Scientist: The target is the RNA recognition motif (RRM) domain of human SETD1B, a histone-lysine N-methyltransferase. The site spans helices, strands and their connecting loops, and the binder is an antibody Fv.

Target sequence: DEFYVGPVPPKQVTFAKLNDNIRENFLRDMCKKYGEVEEVEILYNPKTKKHLGIAKVVFATVRGAKDAVQHLHSTSVMGNIIHVELDTK

Starting Fv: VH: EVHLVESGGALVKPGGSLKLSCAASGFTFSTVLASWVRQTPDKRLEWVATIEAFAGFTYYPDSVKGQFTISRDNAKNTLYLQMSSLKSEDTAMYYCSIREGSRTTYWGQGTSVTVSS VL: DVLMTQTPLSLPVSLGDQASISCKSSQSLVDSFGDSNLEWYLQKPGQSPKLLVYKASNLASGVPDRFSGSGSGTDFTLKISRVEAEDLGTYYCFQLFTYSSAFGGGTKLEIK

The two are predicted to dock like this:
Amino acid sequence: DEFYVGPVPPKQVTFAKLNDNIRENFLRDMCKKYGEVEEVEILYNPKTKKHLGIAKVVFATVRGAKDAVQHLHSTSVMGNIIHVELDTK
Amino acid sequence: EVHLVESGGALVKPGGSLKLSCAASGFTFSTVLASWVRQTPDKRLEWVATIEAFAGFTYYPDSVKGQFTISRDNAKNTLYLQMSSLKSEDTAMYYCSIREGSRTTYWGQGTSVTVSS
Amino acid sequence: DVLMTQTPLSLPVSLGDQASISCKSSQSLVDSFGDSNLEWYLQKPGQSPKLLVYKASNLASGVPDRFSGSGSGTDFTLKISRVEAEDLGTYYCFQLFTYSSAFGGGTKLEIK
């Protein structure tokens, strides 16, 4: 067995129910409170270019990702109660 | 250790104004959802204002909309409630309350406001 | 604004009894992710309220497992399987929803 394929370490976080005025810099600044942020990607409809209310954020550490989920899930941001969860992908 | 300390409660006449403060320590204030909740003499709890940690949006029930204004100063770790046109119905113990996520809430000890002729 | 109706207003018990408190909301408290945005608080005499249950059924840190919350949508229940002296006080349900919040009228749990 030359490969072990285990779970991907959970450094990526999915945000959902985001206000469609939220942009990458806002998310980065908000997430920096919990750890260094490597990547931010807001998902847009590829045809209409509409903000889908979903984003993925990759932290430098597992602790930063877990802290962000613990503290941000179900908080109010720009009038929306947001959903935040660790990705296992 | 988390501490929330309200101040500014007083006896005021109807029509008067009052500004309450809530000093926070022992946690990162800038990341919390913050609220004012009052307890009237009959022991009912009433939510009266909320301000977001991010973006600064504010919310009020219809009963105090246009009468109360919540604000925060994150540099001073302080939450405020500006009250105007006070009525006898506004007599209550006023608590500040903070929330971070779905599981963490803390309450202060309250400051007493009495509106009486 | 959402109306929260809590029953009973007073619940006299003997120590060791099971207690059950009902809370009904005028609108569904279920969000688009299936969470019920309903909390339970206990206020003991001389103290500020303390969180017991969040998201309808999750116990807050340090809350004994004799407490349980259930329900969804508009109908919610808090149960205490065996009442102890430290459980006495007034229980409030609380809805947290985008743009507004409201408390129930309270249920005083007291010794017969």

Colleague: Numbering is sequential along each chain, and "heavy" and "light" mark the antibody's residues. All structures and effects on binding here are computed predictions, not measurements.

Scientist: How does the first trial fare, with heavy Ala55Gly and Ser102Ile?

Colleague: It ranks far lower than the start, which remains the template, our best design so far. Heavy Ala55 in CDR-H2 rests against target Met78, while heavy Ser102 in CDR-H3 grazes target His73 and Ser74. The variant cannot be placed reliably, and this pairing doesn't separate the two effects.

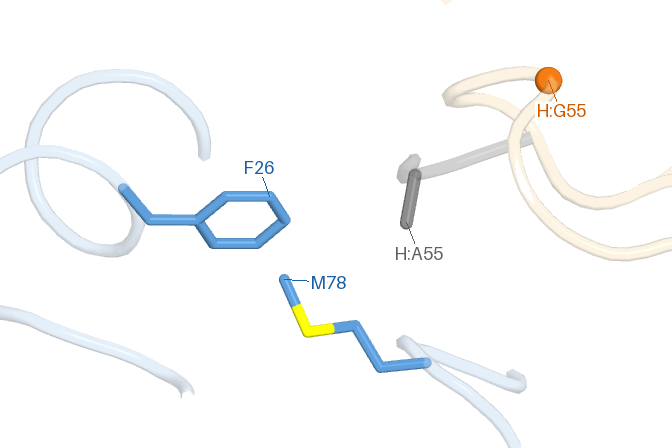
Heavy Ala55Gly is overlaid on the template's pose near target Phe26 and Met78, with the old side chain gray, the new orange and the target blue. In every panel, a dashed line is a polar contact in that particular model; a bond that most other predictions lack is treated as absent in the text.

Scientist: And heavy Ala55Gly alone?

Colleague: Predicted binding is weaker, so the template stays. Glycine removes the methyl group that meets target Met78 and makes the backbone more flexible. Either could matter in this template, but there is no dependable structure to check.

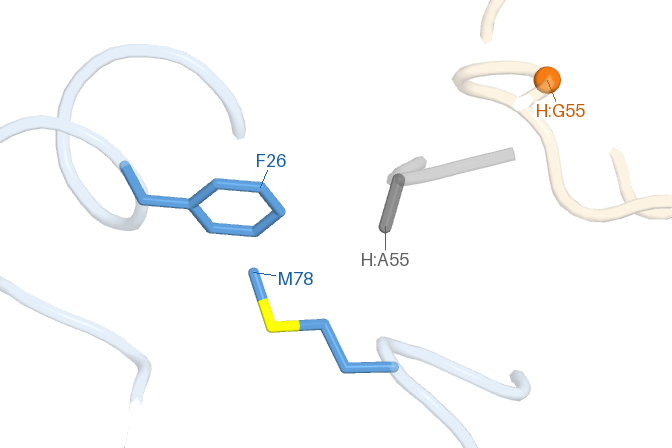
Heavy Ala55Gly is laid onto the template's pose beside target Phe26 and Met78.

Scientist: What does heavy Leu33Asn do in CDR-H1?

Colleague: It is predicted to boost binding and joins the template. Leucine only brushes target Thr75 and Ser76, whereas asparagine hydrogen-bonds to the Ser76 backbone. A short amide probably suits the strand's exposed polar backbone better than a hydrocarbon does.

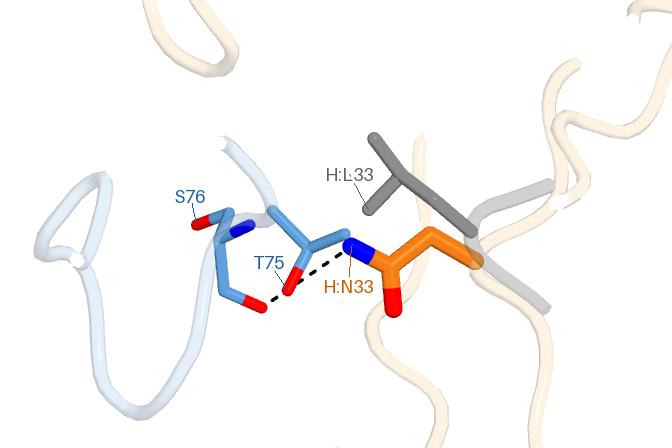
Heavy Leu33Asn is shown with target Thr75 and Ser76.

Scientist: What about heavy Glu52Ala with Gly101Leu?

Colleague: That variant is much less likely to bind, by the model, and is set aside. Heavy Glu52 in CDR-H2 lies against target Ser76 and Val77, hydrogen-bonding to Ser76 and the backbone of Met78 and Gly79. Alanine cannot supply those bonds. Leucine also adds bulk where heavy Gly101 skims target Gln70 and His71. With no trustworthy pose, either substitution could be responsible.

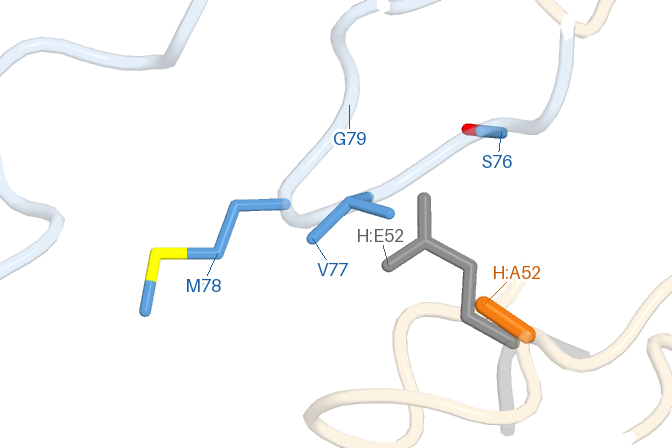
Heavy Glu52Ala is superimposed on the template's pose by target Ser76, Val77, Met78 and Gly79.

Scientist: How do light Asn37Tyr, Thr98Ala and Tyr99Thr perform together?

Colleague: The combination ranks higher and becomes the template. In CDR-L1, light Asn37 has no stable contact, but tyrosine reaches target Ile81 and hydrogen-bonds to Ser74. In CDR-L3, light Ala98 gives up threonine's hydrogen bond and packing with target Ser76, while light Thr99 meets target Gly79, where the template's tyrosine has no steady partner. Light Asp31 also gains a salt bridge to target Lys17. The gains seem to outweigh the loss, though no single substitution can take credit.

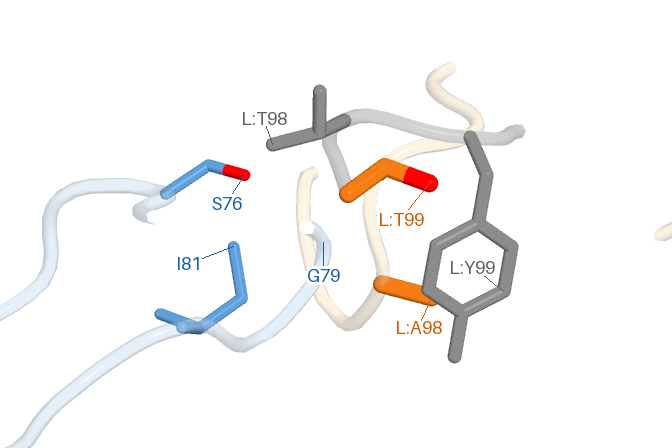
Light Tyr99Thr and Thr98Ala appear with target Ser76, Gly79 and Ile81.

Scientist: What happens with heavy Phe54Gln and light Thr99Asn?

Colleague: They are predicted to diminish binding, so neither is kept. Heavy Phe54 in CDR-H2 sits against target Met30, Lys33 and Leu72, while glutamine contacts target Phe26, Met30 and Val77. This largely hydrophobic patch may prefer a ring to an amide. Light Asn99 also keeps only a trace of threonine's contact with target Gly79.

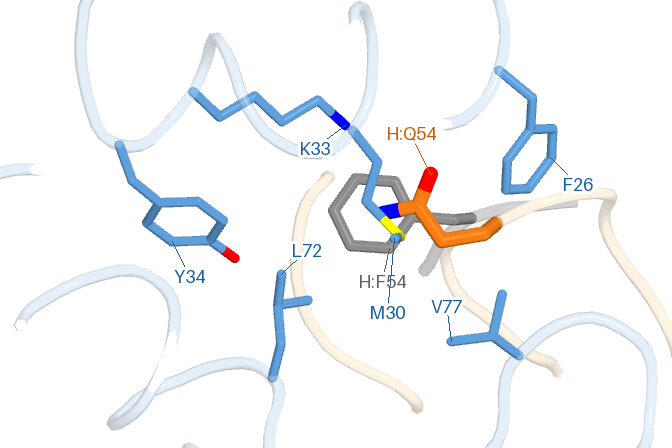
Heavy Phe54Gln is shown among target Phe26, Met30, Lys33, Leu72 and Val77.

Scientist: And heavy Thr31Ser, Glu52Ala and Phe57Ile?

Colleague: Predicted binding is far weaker, and the template stands. There, heavy Thr31 leans on target Lys33, heavy Phe57 on target Met78, and heavy Glu52 bonds to target Ser76, Met78 and Gly79. The variant has no reliable placement. Losing the glutamate again accompanies a large drop, which suggests it matters without isolating it.

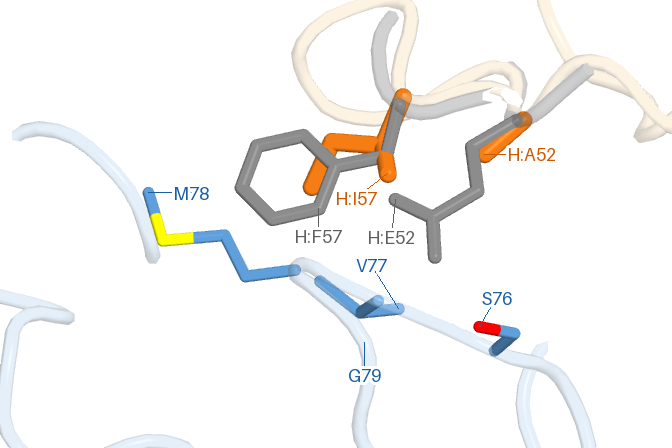
Heavy Glu52Ala and Phe57Ile are overlaid on the template's pose along target Ser76 through Gly79.

Scientist: What does heavy Phe54Glu do by itself?

Colleague: It is predicted to be harmful, so phenylalanine stays. Glutamate forms a salt bridge with target Lys33 and touches Phe26 and Met30, but loses Leu72. Heavy Ala55 also parts from target Phe26. Apparently the charge pair doesn't repay replacing an aromatic ring with a carboxylate beside nonpolar helix residues.

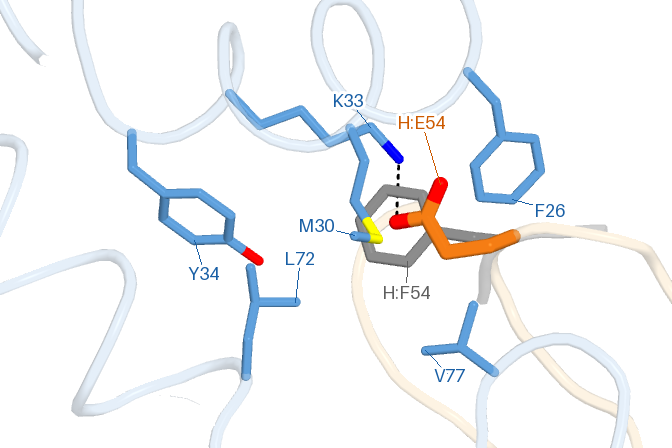
Heavy Phe54Glu appears amid target Phe26, Met30, Lys33 and Leu72.

Scientist: How about heavy Phe57Ile with light Tyr37Thr?

Colleague: This trial ranks lower and is dropped. Isoleucine still meets target Met78, but light Thr37 loses tyrosine's contacts with target Ser74 and Ile81, plausibly because it is too short. Although light Ala98 gains target Gly79, heavy Glu52 loses packing against target Ser76, light Phe33 leaves target Ala16, and light Lys55 loses its bond to target His73.

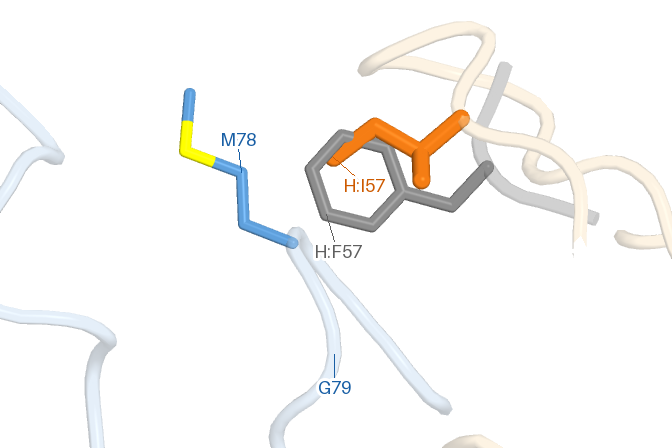
Heavy Phe57Ile is drawn beside target Met78 and Gly79.

Scientist: What comes of heavy Gly101Leu with light Phe33Asn and Ala98Met?

Colleague: They are predicted to diminish binding sharply, and none carries forward. Heavy Leu101 meets target Gln70 and His71 more fully than glycine, and light Met98 grazes target Ile81 where alanine has no steady contact. However, light Phe33 in CDR-L1 covers target Ala16, Lys17 and His83, while asparagine offers only a hydrogen bond to His83. That lost surface may contribute, as may the broken bond between light Lys55 and target His73.

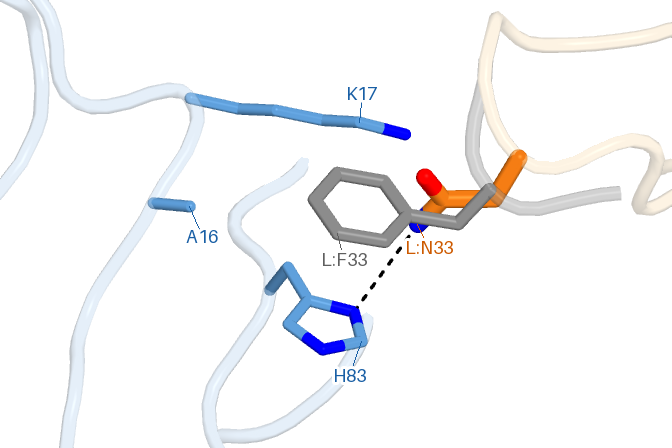
Light Phe33Asn is shown with target Ala16, Lys17 and His83.

Scientist: And light Phe33Asn paired with light Lys55Arg?

Colleague: By the model, this variant is less likely to bind, so the template holds. Asparagine again trades the ring's packing for a bond to target His83. In CDR-L2, lysine hydrogen-bonds to target His73 and Ser74, whereas arginine hardly reaches Ser74, and light Tyr37 loses its bond there too. Positive charge alone seems insufficient to preserve that arrangement.

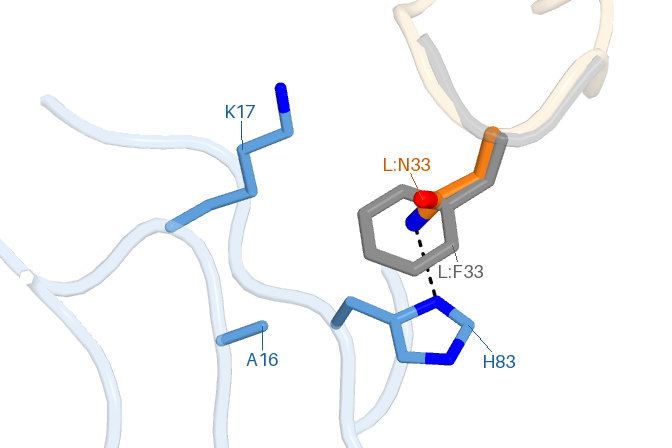
Target Ala16, Lys17 and His83 are drawn around light Phe33Asn.

Scientist: What about heavy Phe57Asn and Glu100Ile, plus light Phe33Tyr?

Colleague: They rank far below the template, which stays. The original side chains all contribute packing: heavy Phe57 with target Met78, heavy Glu100 with target His71, and light Phe33 with target Ala16, Lys17 and His83. Each substitution changes polarity, but without a credible pose the contacts cannot identify the cause.

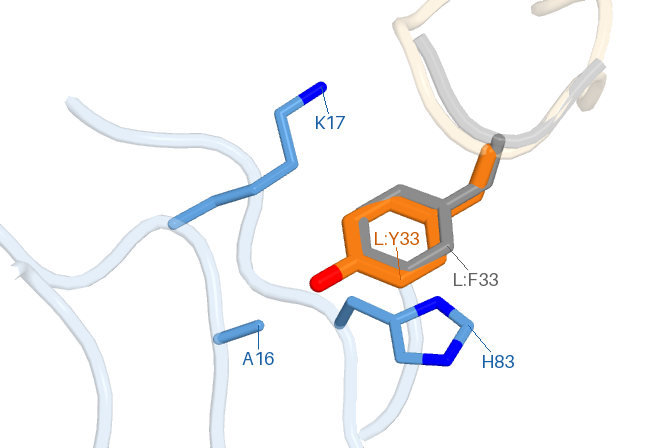
Light Phe33Tyr appears beside target Ala16, Lys17 and His83.

Scientist: How does heavy Ser102Ile fare alone?

Colleague: It is predicted to be harmless, ranking about the same, and isn't adopted. Isoleucine turns serine's glancing contact with target His73 and Ser74 into packing, but light Lys55 loses its bond to that Ser74. The changes may cancel.

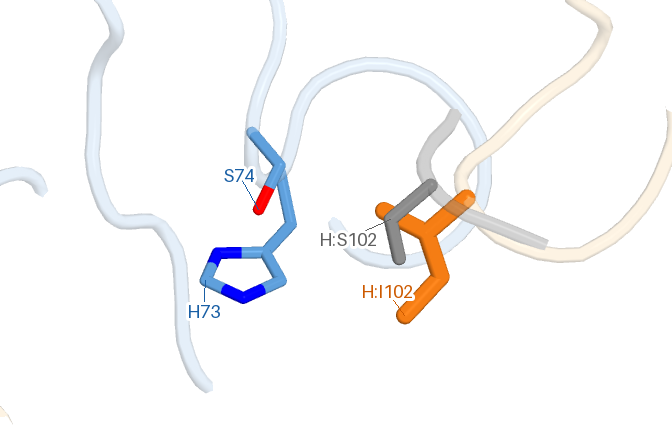
Heavy Ser102Ile is shown next to target His73 and Ser74.

Scientist: What of heavy Phe54Tyr and Tyr59Val with light Tyr37Gln?

Colleague: Predicted binding is much weaker, leaving the template unchanged. Heavy Tyr54 keeps target Met30 but exchanges Lys33 and Leu72 for Phe26. Heavy Val59 in CDR-H2 loses tyrosine's packing and backbone hydrogen bond at target Gly79, though heavy Phe57 now touches that glycine. Light Gln37 loses target Ile81 and merely brushes Ser74. The light Asp31 salt bridge and light Lys55 hydrogen bonds also vanish, suggesting widespread loosening.

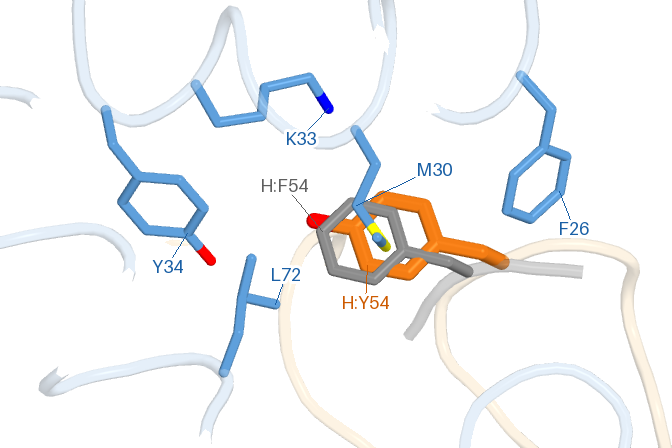
Heavy Phe54Tyr is drawn with target Phe26, Met30, Lys33, Tyr34 and Leu72.

Scientist: And heavy Asn33Gln and Tyr59Ile with light Phe33Tyr?

Colleague: The set is predicted to be very harmful and is discarded. Glutamine may be too long to reproduce heavy Asn33's bond to target Ser76, and isoleucine lacks the hydroxyl that heavy Tyr59 offers target Gly79. Light Tyr33 adds a hydroxyl to the ring facing target Ala16, Lys17 and His83. These remain possible causes, since the variant's placement is uncertain.

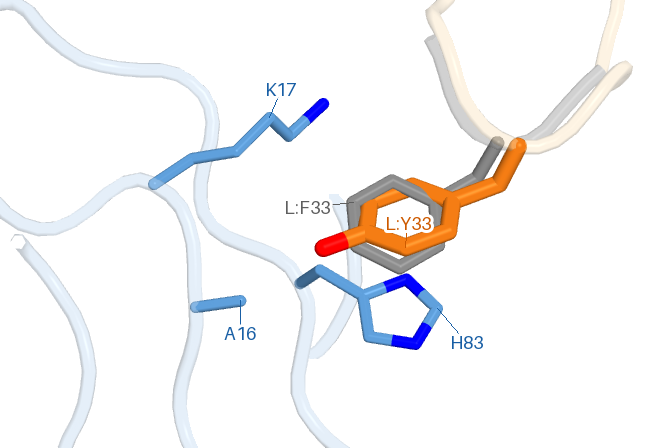
Light Phe33Tyr is laid onto the template's pose near target Ala16, Lys17 and His83.

Scientist: What happens with heavy Ala55Gly and light Phe97Gly?

Colleague: The pair ranks far higher and becomes the template. Heavy Gly55 only skims target Phe26, where alanine rests on both Phe26 and Met78, and heavy Phe54 loses target Leu72. Light position 97 in CDR-L3 grazes target Ile81 before and after. The gains come next door: light Ala98 now hydrogen-bonds through its backbone to target Ser76 and settles against Gly79 and Asn80. Removing the ring may let CDR-L3 sit closer. Heavy Ala55Gly alone ranks lower in the starting template, but that different background prevents assigning credit here.

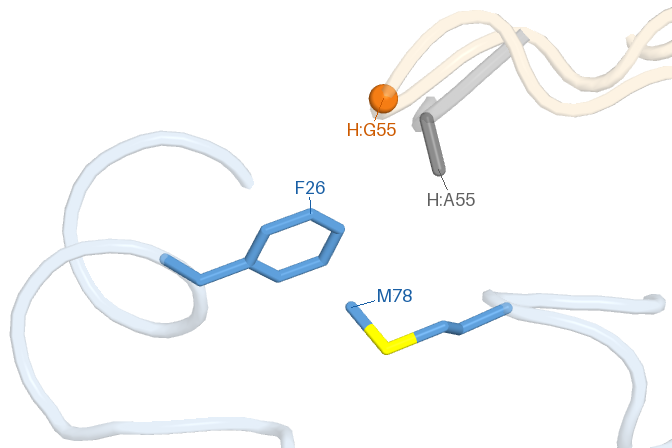
Heavy Ala55Gly is shown with target Phe26 and Met78.

Scientist: Which design is best overall?

Colleague: This one, which ranks far higher than the start and has a confidently predicted interface. It carries heavy Leu33Asn and Ala55Gly, with light Asn37Tyr, Phe97Gly, Thr98Ala and Tyr99Thr.

Final Fv: VH: EVHLVESGGALVKPGGSLKLSCAASGFTFSTVNASWVRQTPDKRLEWVATIEAFGGFTYYPDSVKGQFTISRDNAKNTLYLQMSSLKSEDTAMYYCSIREGSRTTYWGQGTSVTVSS VL: DVLMTQTPLSLPVSLGDQASISCKSSQSLVDSFGDSYLEWYLQKPGQSPKLLVYKASNLASGVPDRFSGSGSGTDFTLKISRVEAEDLGTYYCFQLGATSSAFGGGTKLEIK

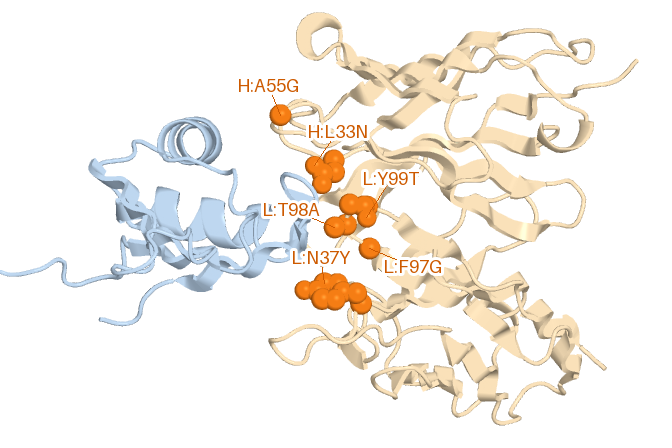
The final complex shows the target in pale blue and the binder in pale orange, with side chains that differ from the start as orange spheres.

Scientist: So what does this target want from a binder?

Colleague: The predictions favor hydrogen-bond partners along target His73 through Gly79: a short amide at heavy 33, glutamate at heavy 52, tyrosines at heavy 59 and light 37, and lysine at light 55. Around them, they favor phenylalanines at heavy 54 against target Phe26 and Met30, heavy 57 against target Met78, and light 33 against target Ala16, Lys17 and His83, with light Asp31 pairing with that lysine. Small residues at light 97 through 99 appear to let the backbone join in.

They argue against glutamate at heavy 54, even with its salt bridge, and against combinations that make those phenylalanine positions polar or shorten heavy Glu52 and the bonding tyrosines. Most of these preferences come from grouped substitutions, so the most direct evidence is for asparagine over leucine at heavy 33 and phenylalanine over glutamate at heavy 54.